Q: The target is a SirA-like two-component response regulator from Candidatus Kinetoplastibacterium: MEKEKFDKNSNDDMHYYDDILDVTKLSCPIPILNTKKALSKMDSGKILRITISSNVDSLNDFIIFAKQTGNSIVLKEKYKENGLEYTVIYIRRR

The starting binder is a nanobody: QVQLVETGGGLVQPGGSLRLSCTASGFTLGDYNVTWYRQAPGKQRELVAVIIIIPRTTNYTDSVRGRFTISRDNTKNMVYLQMNSLKPEDTAVYYCNVPVLDSWGQGTQVTVSS

Modelled complex:
């Protein structure tokens, strides 16, 4: 039941995103505000890759945000870096 | 104050090479994702190449894959875009950016013409 993942090495394709954002250094509510700003600059159907902290409240906030705004979360990945966990979500702009 | 400055653009013939540089002041580039974008006249800005820190990787848009290489020199607080096998369709103003900071410079013009 692990998330889907392409078979990639370094220098991977940009296949699943048209822009990136890392909000791991930001505190609520700034992550959602930055995500909304980034999506507003993108055409419909484009995909934003967002790195967030892997706490349960952060992911839930993004799930609720996507649902309420009509945007779609199309992929979620988890990573561990320096003993900390991160979640990467891919949101398709409605 | 946070600033990014792009340099290294110019006029080059098809098949030629250029290296773009992105210099940061006021913050440490190595702590952030870094993106190169380009915008041709009358077209929308498009993503070209990224350095991602989680996980640590690089990625490219399909049209430049295998020809462009993004890299970072943390000792100089710089990011580079090495552009090889340049084509007329690569003609654009190139910008570097740290997306979470949303800070843009003037960009650097790359023109590929016979």
């Amino acid at each position: 039941m692990e998330k889907e993942k392409f078979d990639k090495n370094s220098n991977d394709d940009m296949h699943y995103y048209d822009d990136i954002l890392d909000v791991t250094k930001l505190s609520c509510p700034i992550p959602i505000l930055n995500t909304k700003k980034a999506l507003s600059k993108m055409d419909s159907g484009k995909i934003l890759r967002i790195t967030i902290s892997s706490n349960v409240d952060s992911l839930n906030d993004f799930i609720i945000f996507a649902k309420q705004t009509g945007n779609s979360i199309v992929l979620k990945e988890k990573y561990k870096e320096n003993g900390l966990e991160y979640t990467v979500i891919y949101i398709r702009r409605r | 104050q946070v600033q990014l400055v792009e340099t290294g653009g110019g006029l080059v013939q098809p098949g030629g090479s250029l290296r773009l540089s992105c210099t940061a002041s006021g913050f440490t580039l190595g702590d952030y994702n870094v993106t190169w974008y380009r915008q041709a006249p009358g077209k929308q800005r498009e993503l070209v190449a990224v350095i991602i820190i989680i996980p640590r990787t690089t990625n490219y848009t399909d049209s430049v894959r295998g020809r462009f290489t993004i890299s970072r020199d943390n000792t100089k607080n710089m990011v580079y875009l090495q552009m090889n096998s340049l084509k007329p369709e690569d003609t654009a103003v190139y910008y570097c950016n740290v997306p979470v900071l949303d800070s843009w410079g003037q960009g650097t013009q790359v023109t590929v013409s016979s």

Where do they meet?

A: Mainly along the target's strands, at Asp19 to Asp22, Arg49, Thr51 and Tyr86, with loop residues Tyr17 and Lys25 and helical Lys37 and Lys41 also involved. All structures and binding outcomes here are computed, not measured. Numbering is sequential along each chain, and every change is to the binder.

Q: CDR2's Asn59 touches target Asp13 and Met14 and hydrogen-bonds to Tyr17. How does N59D change predicted affinity?

A: It probably raises it, so this mutant becomes the parent sequence. Asp59 keeps only the Tyr17 bond. A carboxylate may accept that bond better, though the contacts alone don't explain the gain.

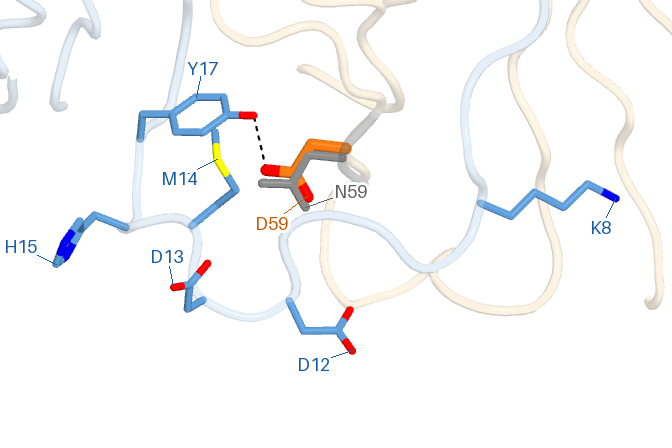
N59D near target Met14 and Tyr17, with the old side chain gray, the new one orange and target residues blue. The close-ups each come from a single predicted structure, whose polar contacts are dashed; only those that persist from model to model count as bonds in the text.

Q: CDR1's Thr35 grazes target Ile20. In CDR3, Pro99 rests on target Ile20 and Leu21, and Asp102 forms salt bridges with Lys37 and Lys41. Up, down or flat after T35S, P99A and D102T?

A: Down, as modelled. The binder shifts, the salt bridges vanish and Ala99 makes only light contact. Lost packing or charge pairing could be responsible.

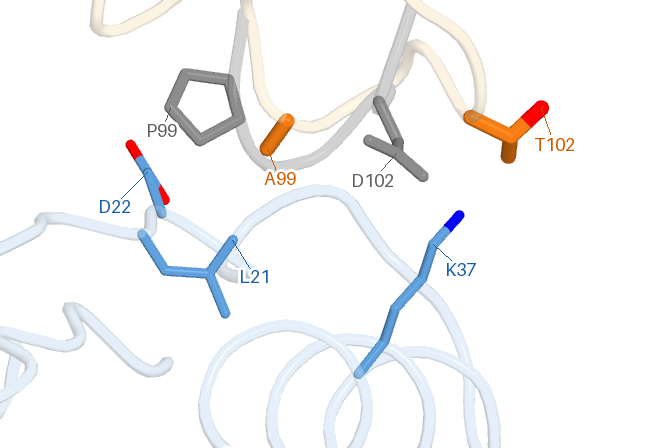
P99A and D102T near target Leu21, Asp22 and Lys37, with the old binder laid onto the new pose.

Q: CDR1's Asn33 lies against target Ile20. True or false: N33H would cost predicted binding.

A: True. His33 touches target Ile20 and Asp22, but binder Ile52 loses target Arg49. The larger ring may disturb neighboring packing.

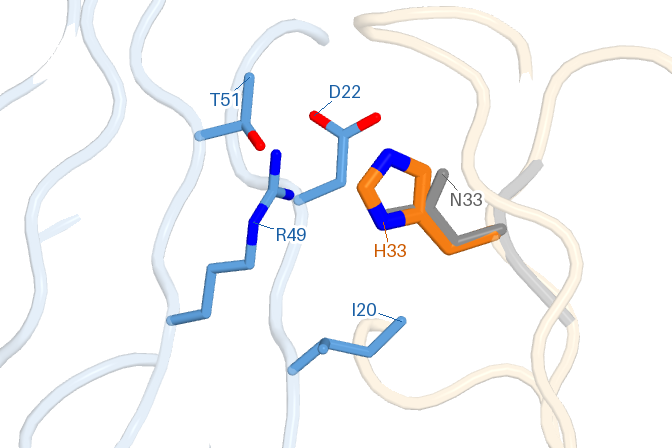
N33H near target Ile20, Asp22 and Arg49.

Q: Asn33 sits on target Ile20, and CDR2's Ile53 brushes target Glu81. Is the binder worse than the parent sequence after N33D and I53R?

A: No, it is predicted to bind better, and both changes stay. Arg53 forms a salt bridge with target Asp22 and a hydrogen bond to Thr24, while Asp33 retains Ile20. The new bonds plausibly outweigh like charges nearby, Asp33 beside target Asp22 and Arg53 beside Lys25, but neither change is tested alone.

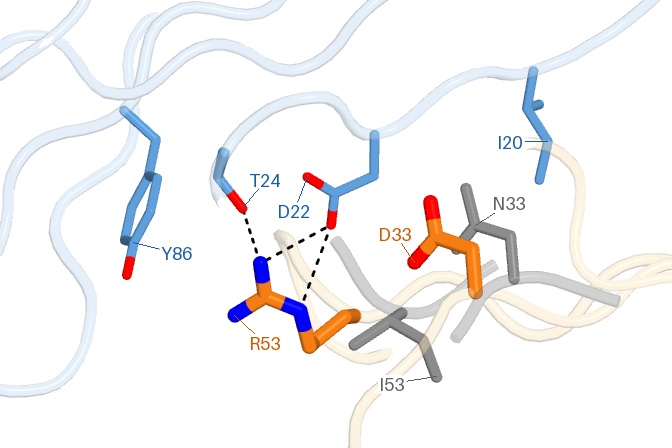
I53R and N33D near target Ile20, Asp22 and Thr24.

Q: CDR2's Ile54 touches target Thr51, Tyr79, Glu81 and Tyr86, and its backbone hydrogen-bonds to Arg49. How does I54L fare?

A: About equally in the prediction, so it is not kept. The pose shifts, and Leu54 trades target Tyr79 and Glu81 for Leu84 while keeping the rest. The two similar hydrophobes seem interchangeable.

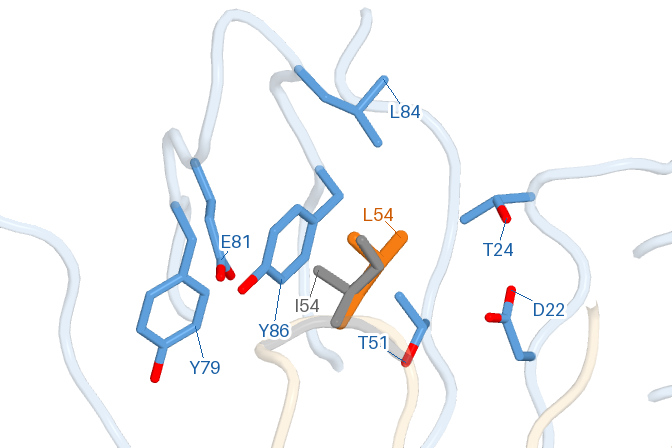
I54L near target Thr51, Leu84 and Tyr86.

Q: CDR2's Thr57 has no consistent target contact. How does T57Q change predicted affinity?

A: It probably leaves it unchanged, and Thr57 stays. The binder moves, but Gln57 finds no lasting partner either.

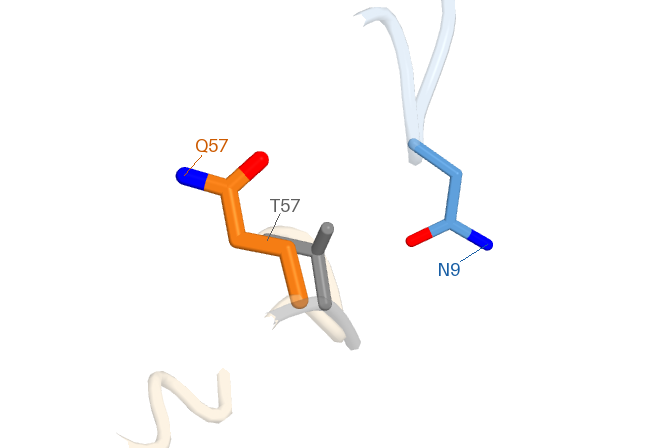
T57Q with target Asn9.

Q: Thr35 now rests on target Ile20, Ile54 lies by Thr51 and Tyr86, and Thr57 is free. Up, down or flat after T35A, I54L and T57Q together?

A: Up, as computed, and all three enter the parent sequence. Ala35 eases off target Ile20 while binder Ile52 gains it. Leu54 reaches target Leu84, Pro55 gains Tyr86, and Gln57 skims Arg49. Since I54L and T57Q were each neutral, either T35A or the combination probably lets CDR2 settle better.

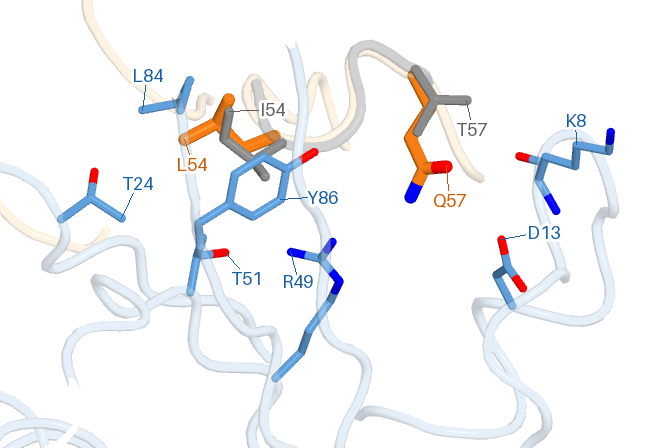
I54L and T57Q near target Arg49, Thr51, Leu84 and Tyr86.

Q: Asp59 hydrogen-bonds to target Tyr17, and Pro99 covers Ile20 and Leu21. True or false: D59N with P99S would cost binding.

A: True, in the model. Both old contacts persist and Ser99 bonds to target Asp22's backbone, but binder Val100 loses target Leu21. Undoing the favorable N59D may suffice, so serine's share is unclear.

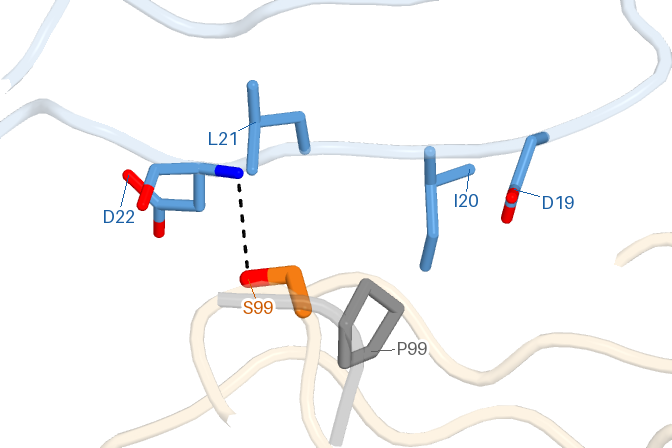
P99S near target Ile20, Leu21 and Asp22.

Q: Asp33 touches target Ile20, and Arg53 bonds to Asp22 and Thr24. Is the binder worse after D33P and R53S?

A: Yes, predicted binding is far worse, with no reliable placement on the target. Serine cannot form the salt bridge and proline may distort CDR1, but their effects cannot be separated.

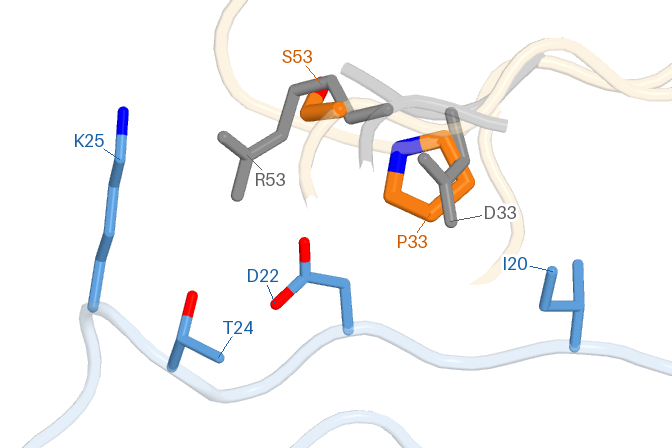
D33P and R53S near target Ile20, Asp22 and Thr24.

Q: Asp33 meets target Ile20, CDR2's Ile52 spans Ile20 and Arg49, and Leu54 lies against Thr51, Leu84 and Tyr86. How does a mutant with D33Q, I52V and L54F fare?

A: Far worse, by prediction. Gln33 bonds to the target's backbone, Val52 moves to Asp22, and Phe54's backbone bond switches from Arg49 to Thr51. The binder's framework loses target Tyr17 and Asp43, suggesting that the new contacts come at the price of a poorer overall fit.

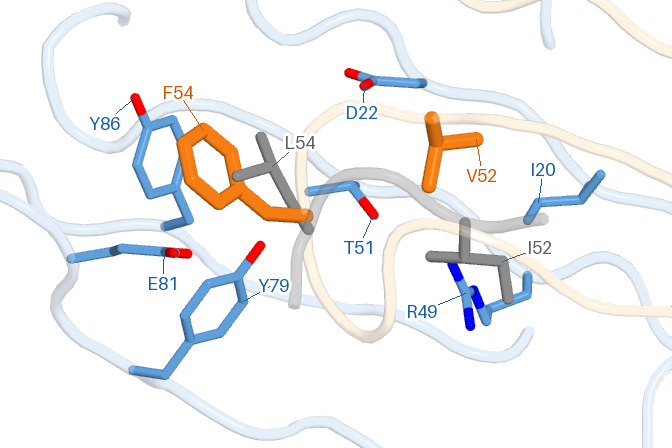
L54F and I52V near target Ile20, Arg49, Thr51 and Tyr86.

Q: Leu54 sits against target Thr51, Leu84 and Tyr86. How does L54I change predicted affinity?

A: It probably leaves it unchanged, so leucine stays. Ile54 swaps target Leu84 for Tyr79 and keeps the backbone bond to Arg49. Again, either isomer seems to fit.

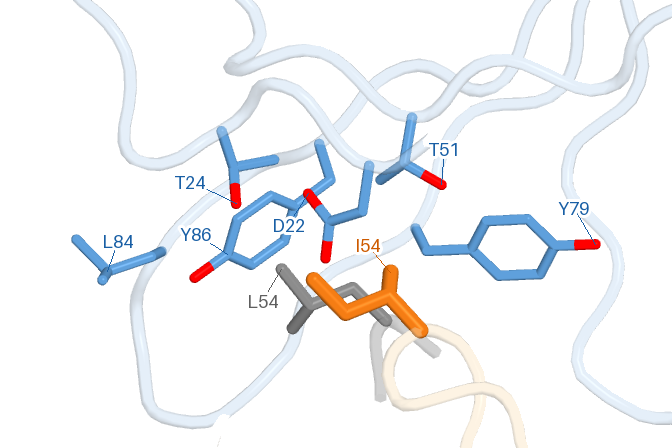
L54I near target Thr51, Tyr79 and Tyr86.

Q: Ile52 touches target Ile20 and Arg49. Up, down or flat after I52S?

A: Sharply down, as modelled. Ser52 hardly reaches either, and a new salt bridge from binder Asp59 to target Arg49 does not compensate. Hydrophobic bulk here appears important.

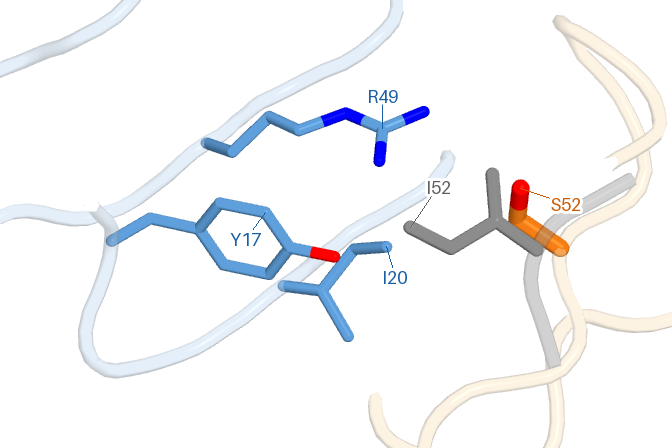
I52S near target Tyr17, Ile20 and Arg49.

Q: Take the same Ile52, between target Ile20 and Arg49. True or false: I52G would cost binding.

A: True, and the predicted loss is large. No dependable complex emerges. Glycine removes the side chain entirely, supporting the idea that this space needs filling.

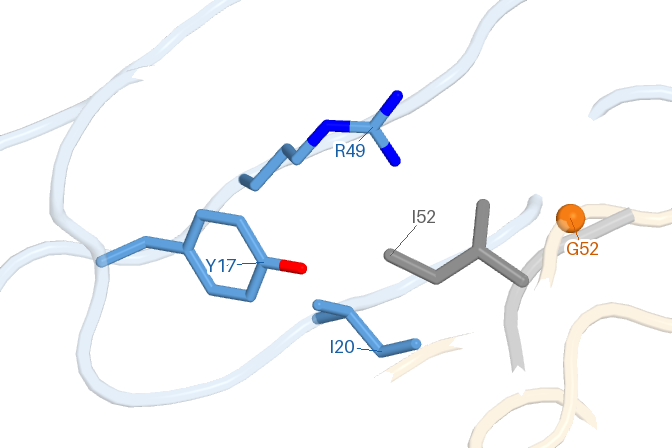
I52G near target Tyr17, Ile20 and Arg49.

Q: Asp33 touches target Ile20, Leu54 lies by Thr51 and Tyr86, and CDR2's Pro55 meets Tyr79 and Tyr86. Is the binder worse after D33Y, L54V and P55V?

A: Yes, far worse in the prediction, and its position is uncertain. Tyr33 may crowd the interface, or the valines may reshape CDR2.

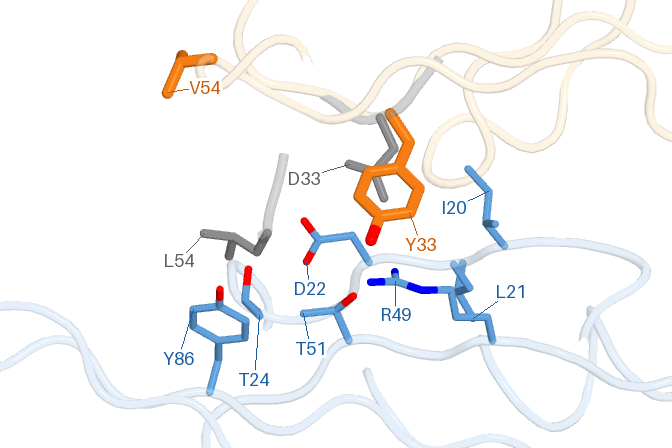
L54V and D33Y near target Ile20, Thr51 and Tyr86, with the mutant laid onto the earlier design's pose.

Q: Asp102 now forms a salt bridge only with target Lys41. How does D102S fare?

A: About equally, as computed, and aspartate stays. Ser102 hydrogen-bonds to the same lysine, so the charge seems dispensable.

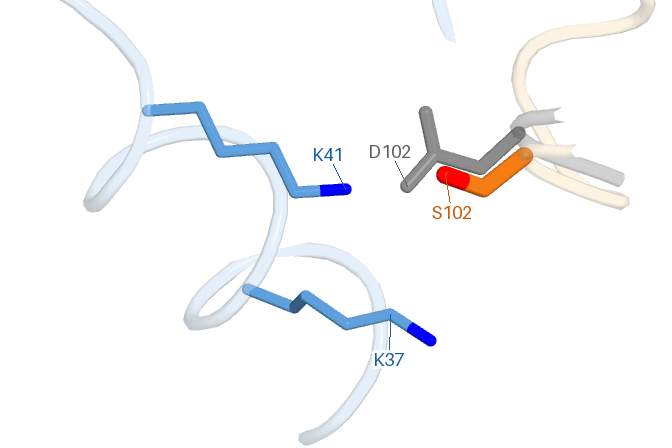
D102S near target Lys37 and Lys41.

Q: CDR1's Tyr32 grazes target Lys25, while Asp33 and Pro99 both touch Ile20. How do Y32D, D33K and P99F change predicted affinity?

A: They probably lower it greatly, leaving no trustworthy pose. Two larger side chains may not fit around target Ile20, though no single change can be blamed.

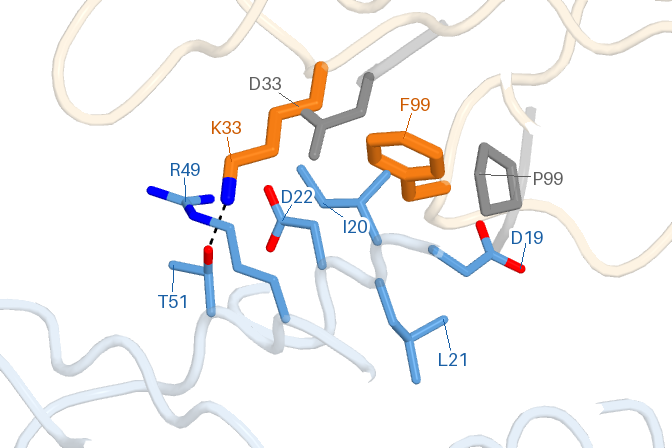
P99F and D33K near target Ile20, Leu21 and Asp22.

Q: Asp33 rests on target Ile20, and CDR3's Val100 on Leu21. Up, down or flat after D33Y and V100M?

A: Far down, by prediction, with no settled binding arrangement to inspect. Crowding at position 33 would fit the histidine result, but Met100 may contribute.

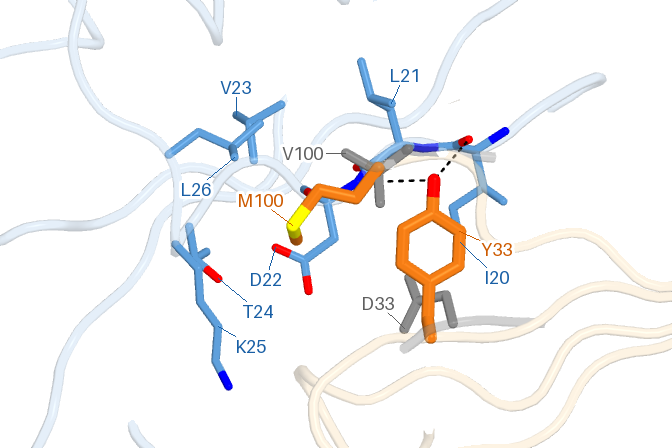
V100M and D33Y near target Ile20, Leu21 and Leu26.

Q: Which design is best overall?

A: The one carrying N33D, T35A, I53R, I54L, T57Q and N59D, which has a confidently modelled interface and is predicted to bind far better than the start.

Its sequence is: QVQLVETGGGLVQPGGSLRLSCTASGFTLGDYDVAWYRQAPGKQRELVAVIIRLPRQTDYTDSVRGRFTISRDNTKNMVYLQMNSLKPEDTAVYYCNVPVLDSWGQGTQVTVSS

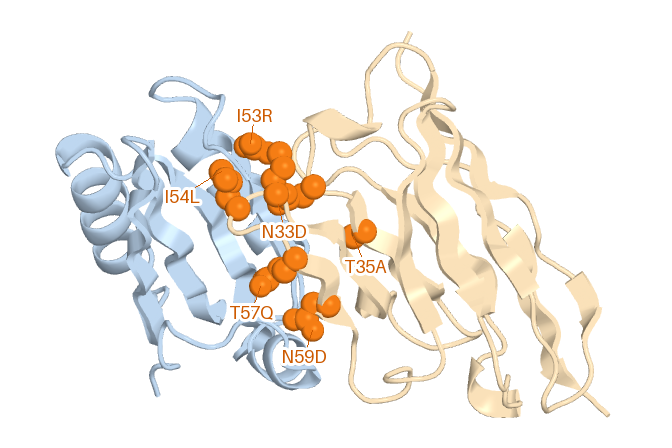
The final complex, with the target pale blue, the binder pale orange and side chains that differ from the start as orange spheres.

Q: What does this target want from a binder?

A: The predictions favor close packing around target Ile20 and Leu21, supplied by binder Val50, Pro99, Val100 and, most clearly, Ile52. They favor leucine or isoleucine at 54, beside Pro55, against the target's Thr51 and Tyr86 patch. For polar contacts, they favor Asp59 facing target Tyr17, and Arg53 reaching target Asp22 and Thr24 in company with the compact Asp33. Ala35 and Gln57 are supported only as part of a combination, and position 102 accepts aspartate or serine opposite target Lys41.

They argue against shrinking Ile52 and, less firmly because most such mutants carry several changes, against enlarging position 33 or replacing Pro99.